# Fitting an antibody to a RinA family activator

The target is a RinA family phage transcriptional activator from Eubacteriales, or possibly one domain of it. The site combines helices and loops, mixing charged side chains with aromatic and aliphatic ones.

Target sequence: MSKPRYDWWSYVKGMIRRYPELRRRYGALREGRLTADYSGMPRGGGDGRAVEGLAIRELPSTSQREYEAVRRAVETTEHYRNGQERLKVIELVLWKKTHNLQGAALQIPCHVDTAKVWHGDFIRLVASYYGLMDE

Starting antibody Fv: VH: EVQLVQSGAEVKKPGESLKISCKGSGYTFTDYNIGWVRQMPGKGLEWMGDINPKNSKTYYSEKFKVQVTISADKSISTAYLQWSSLKASDTAMYYCARWSPTSSDPIDYWGQGTLVTVSS VL: DIVMTQTPLSLSVTPGQPASISCRSSQSLQKPGRPIRLHWYLQKPGQSPQLLIYEADTRAEGVPDRFSGSGSGTDFTLKISRVEAEDVGVYYCMQSFTLPSTFGQGTKVEIK

Numbering is sequential along each chain. Antibody residues are marked VH or VL, and unmarked residues belong to the target. All structures and effects described here come from computer prediction, not measurement.

## Around Arg81 and Glu85

Problem: VL Ser101, in CDR-L3, hydrogen-bonds to the target's Arg81. What does changing it to Arg do?

Solution: The modelled interaction gets much weaker, and no reliable pose emerges. A long, positive side chain probably crowds and repels Arg81. The starting design remains the parent sequence, the best so far and the basis for the next mutant.

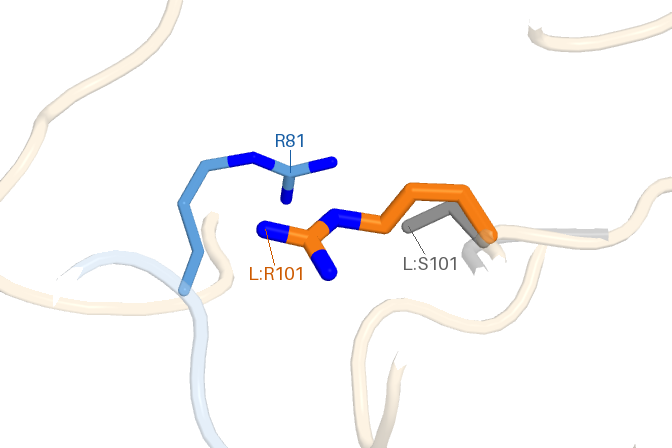
VL Ser101 to Arg near Arg81, laid onto the parent's pose, with the old side chain gray, the new one orange and target residues blue. Dashes in these pictures mark polar contacts in a single prediction; the text goes by what most predictions agree on, which may be fewer bonds.

Problem: VH Tyr59, in CDR-H2, hydrogen-bonds to Glu85. How does VH Tyr59 to Arg fare?

Solution: This mutant is predicted to interact far more weakly, so Tyr stays. The antibody cannot be placed with confidence, leaving no contacts to explain why. A nearby opposite charge is apparently not enough.

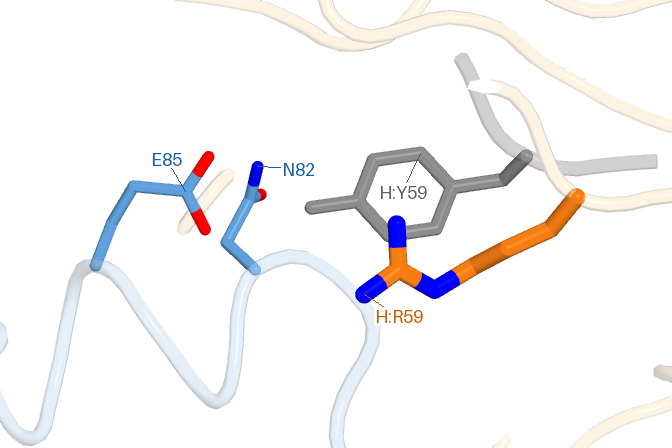
VH Tyr59 to Arg, with Asn82 and Glu85.

## CDR-L1 and the helix around Leu125

Problem: VL Lys31 rests against Thr76 and Leu125. What follows from VL Lys31 to Ile?

Solution: The modelled interaction becomes much stronger, and the change enters the parent sequence. Ile lies against Tyr80, Asp121, Arg124 and Leu125, while neighbouring VL Pro32 reaches Met133 and other contacts shift. A branched hydrocarbon likely suits this partly nonpolar patch better than a positive charge near Arg124.

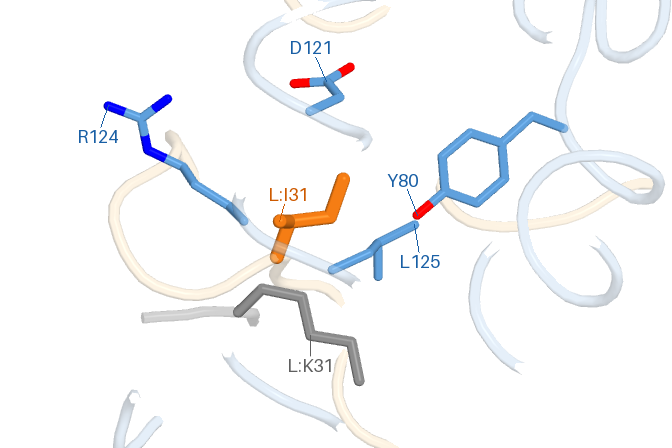
VL Lys31 to Ile, with Tyr80, Asp121, Arg124 and Leu125, the earlier antibody laid onto the mutant's pose.

## The VH side of the interface

Problem: VH Asp50, in CDR-H2, sits against Arg81 and forms a salt bridge with it. What if it becomes Asn?

Solution: A much weaker interaction is predicted, and Asp is retained. The antibody adopts a different pose, with Asn touching and hydrogen-bonding to His79. Since Asn has nearly the same shape, Asp's charge probably anchors Arg81.

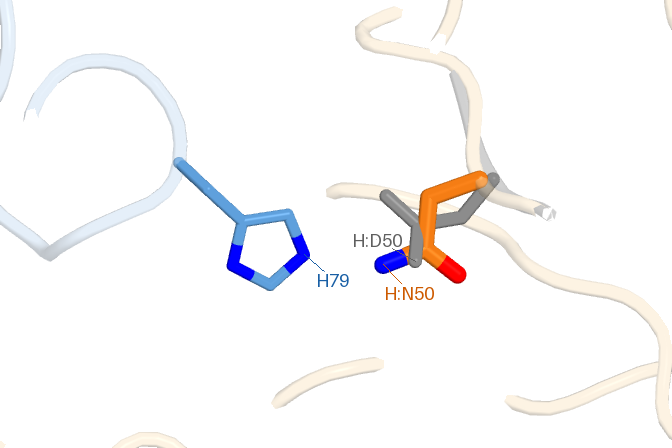
VH Asp50 to Asn, with His79, the earlier antibody laid onto the mutant's pose.

Problem: VH Asn33, in CDR-H1, contacts Arg81 and hydrogen-bonds to Asn82. What is the effect of VH Asn33 to Glu?

Solution: It greatly weakens the modelled interaction and is dropped. Glu makes a salt bridge with Arg81, but the Asn82 bond disappears, as do the bonds from VH Asn52 and VH Asn55 to Glu85. The new charge pair seems a poor trade for that network.

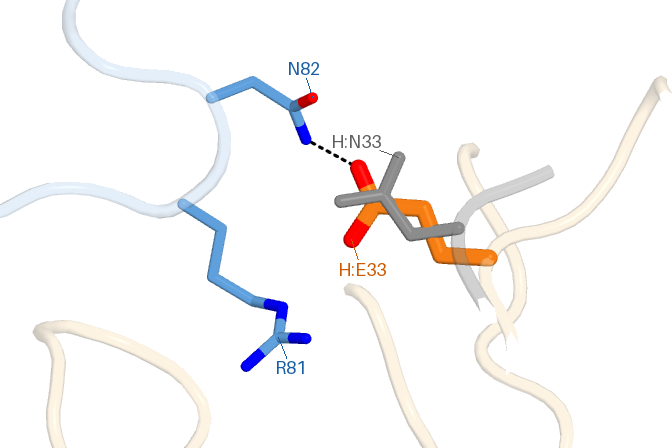
VH Asn33 to Glu, with Arg81 and Asn82.

Problem: VH Lys57, in CDR-H2, only grazes Gln84 and Glu85. What happens with Arg here?

Solution: The computed interaction gets stronger, and Arg joins the parent sequence. It settles against Gln84 and forms a salt bridge with Glu85. The charge is unchanged, so the longer reach and broader tip of Arg probably make the difference.

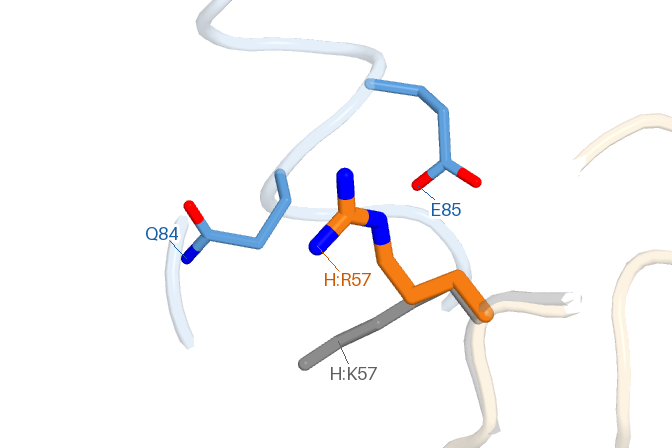
VH Lys57 to Arg, with Gln84 and Glu85.

Problem: VH Asn33 still touches Arg81 and bonds to Asn82. How does VH Asn33 to Ser compare?

Solution: The predicted interaction is weaker, so Asn stays. Ser makes no lasting target contact and is probably too short. Both replacements lose the Asn82 bond, suggesting that Asn's length and amide group suit this spot.

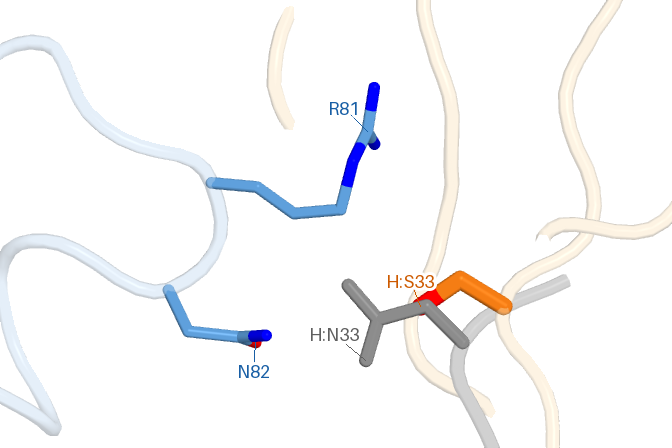
VH Asn33 to Ser, with Arg81 and Asn82.

## CDR-L3 and the surrounding loops

Problem: VL Leu99, in CDR-L3, leans on Tyr80 and Arg81, and its backbone hydrogen-bonds to that of His79. What does VL Leu99 to Asp do?

Solution: The modelled interaction weakens sharply, and Leu is kept. Asp preserves the backbone bond and adds a salt bridge to Arg81, but leaves Tyr80. VH Asn33 and VH Asp50 also stop packing against Arg81, so the added acid may disturb how that residue is held.

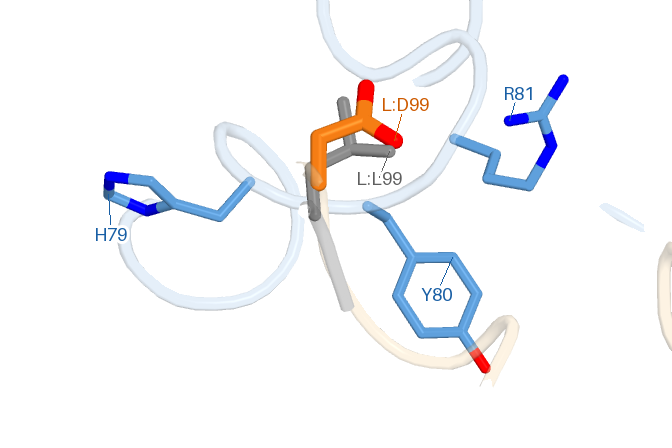
VL Leu99 to Asp, with His79, Tyr80 and Arg81.

Problem: VL Phe97, in the same loop, just brushes Tyr80. What if it becomes Met?

Solution: This mutant has a weaker computed interaction and is set aside. Yet Met packs against Tyr80, and VL Thr98 gains contact with His79. Those contacts do not explain the loss; perhaps the aromatic ring supports the loop's shape.

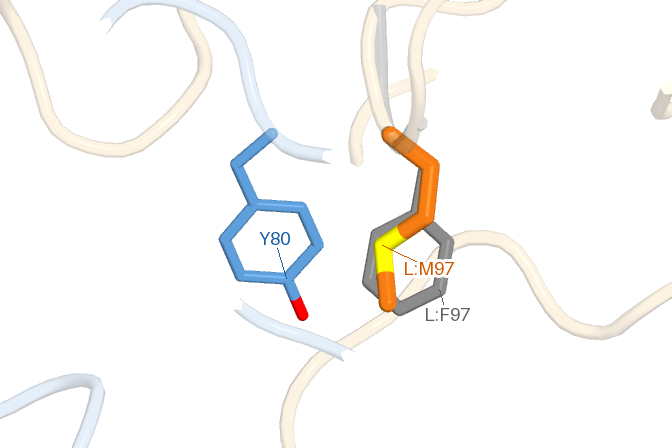
VL Phe97 to Met, with Tyr80.

Problem: Over in CDR-H2, VH Lys54 lies against Pro109. How does VH Lys54 to Ala turn out?

Solution: The modelled interaction strengthens, and Ala is carried into the parent sequence. It hardly reaches Pro109, so no new contact accounts for the gain. Holding a flexible, charged Lys there may cost more than its packing returns.

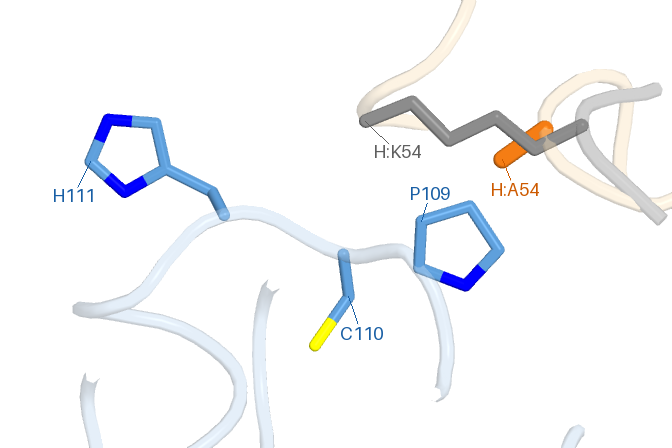
VH Lys54 to Ala, with Pro109, Cys110 and His111.

Problem: With VH Ala54 in place, VL Leu99 still contacts His79, Tyr80 and Arg81. What does VL Leu99 to Asp do in this background?

Solution: Predicted strength is about unchanged, and Leu stays. Asp keeps only the backbone bond to His79, while VH Pro101 gains contacts with Thr114 and Trp118. The cost of this change seems to depend on its background, though the contacts do not settle why.

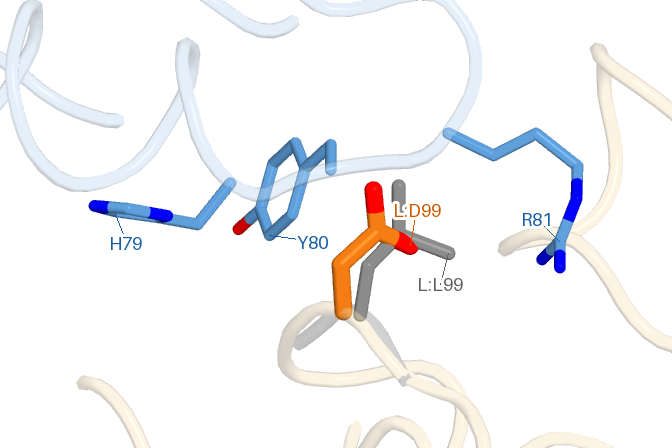
VL Leu99 to Asp in the VH Ala54 background, with His79, Tyr80 and Arg81.

Problem: Starting from those same Leu contacts, what about the opposite charge, VL Leu99 to Lys?

Solution: The modelled interaction holds roughly steady, leaving the parent sequence as it is. Lys lies along His79, Tyr80 and Arg81 and keeps the backbone bond. That bond needs no particular side chain, which may help this parent tolerate either charge, although it does not protect the earlier Asp mutant.

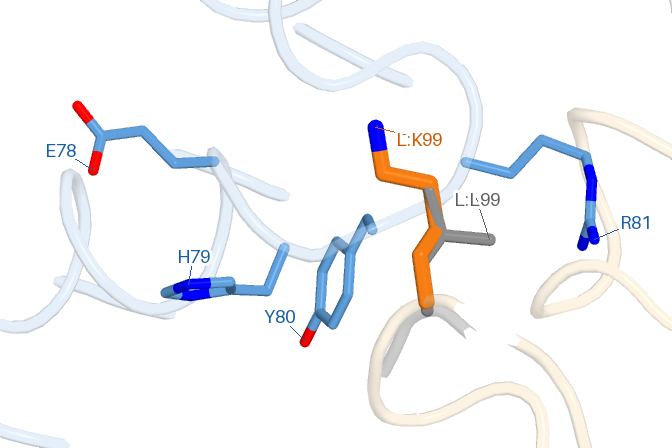
VL Leu99 to Lys, with Glu78, His79, Tyr80 and Arg81.

Problem: VL Thr98, in CDR-L3, makes only glancing contact with His79. What comes of VL Thr98 to Ser?

Solution: There is little difference in the computed interaction, and Thr remains. Ser touches His79 just as lightly, so the missing methyl group probably contributes little.

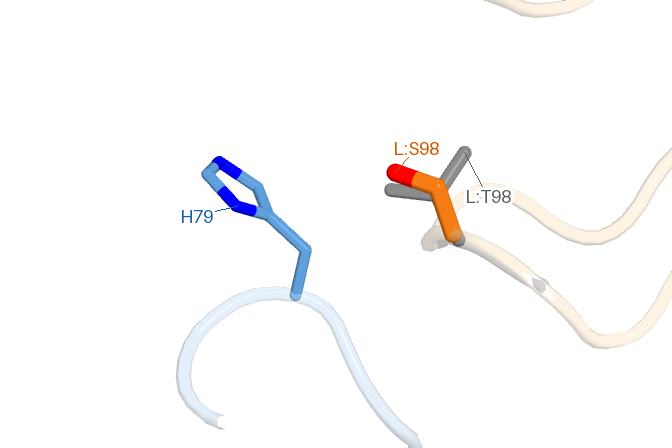
VL Thr98 to Ser, with His79.

Problem: VL Arg34, in CDR-L1, forms a salt bridge with Asp121 while lying against the like-charged Arg124. What happens when it becomes Met?

Solution: The predicted interaction stays about level, and Arg is kept. Met nestles against Asp121, Arg124 and Leu125. Added packing and relief from repulsion may offset the lost salt bridge.

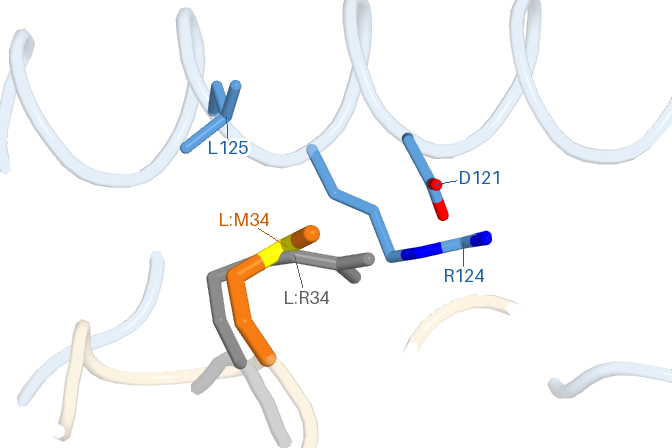
VL Arg34 to Met, with Asp121, Arg124 and Leu125.

## The interface as a whole

The best design in the series combines VL Lys31 to Ile, VH Lys57 to Arg and VH Lys54 to Ala. Its interface is confidently predicted, and its modelled interaction is much stronger than the starting design's.

Final sequence: VH: EVQLVQSGAEVKKPGESLKISCKGSGYTFTDYNIGWVRQMPGKGLEWMGDINPANSRTYYSEKFKVQVTISADKSISTAYLQWSSLKASDTAMYYCARWSPTSSDPIDYWGQGTLVTVSS VL: DIVMTQTPLSLSVTPGQPASISCRSSQSLQIPGRPIRLHWYLQKPGQSPQLLIYEADTRAEGVPDRFSGSGSGTDFTLKISRVEAEDVGVYYCMQSFTLPSTFGQGTKVEIK

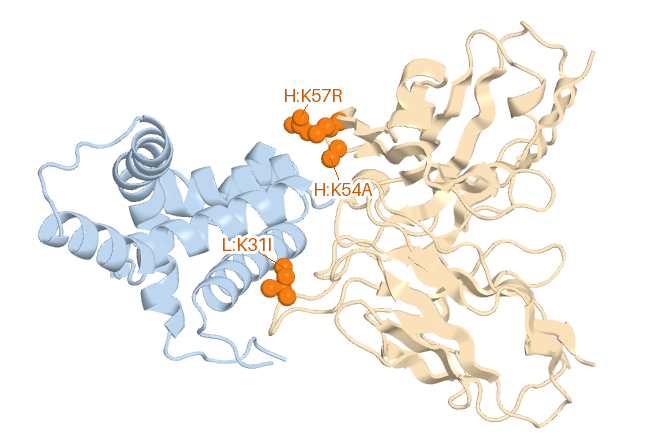
The whole complex, with the target pale blue, the antibody pale orange and side chains that differ from the start as orange spheres.

The predictions favor a binder that surrounds Arg81 with an acid at VH 50, an amide at VH 33 that also reaches Asn82, and a small polar residue at VL 101. VH Trp99 adds packing there, though no mutant tests it. Near Glu85, they favor Arg at VH 57 and keeping Tyr at VH 59. Elsewhere they prefer hydrophobic Ile at VL 31 against Leu125 and Tyr129, small Ala at VH 54, and aromatic Phe at VL 97.

VL 34 and VL 98 tolerate the replacements tried, whereas an acid at VL 99 is risky in some backgrounds. The predictions argue against Arg at VL 101 or VH 59, against neutralizing VH Asp50, and against gaining a salt bridge at the expense of the hydrogen bonds to Asn82 and Glu85.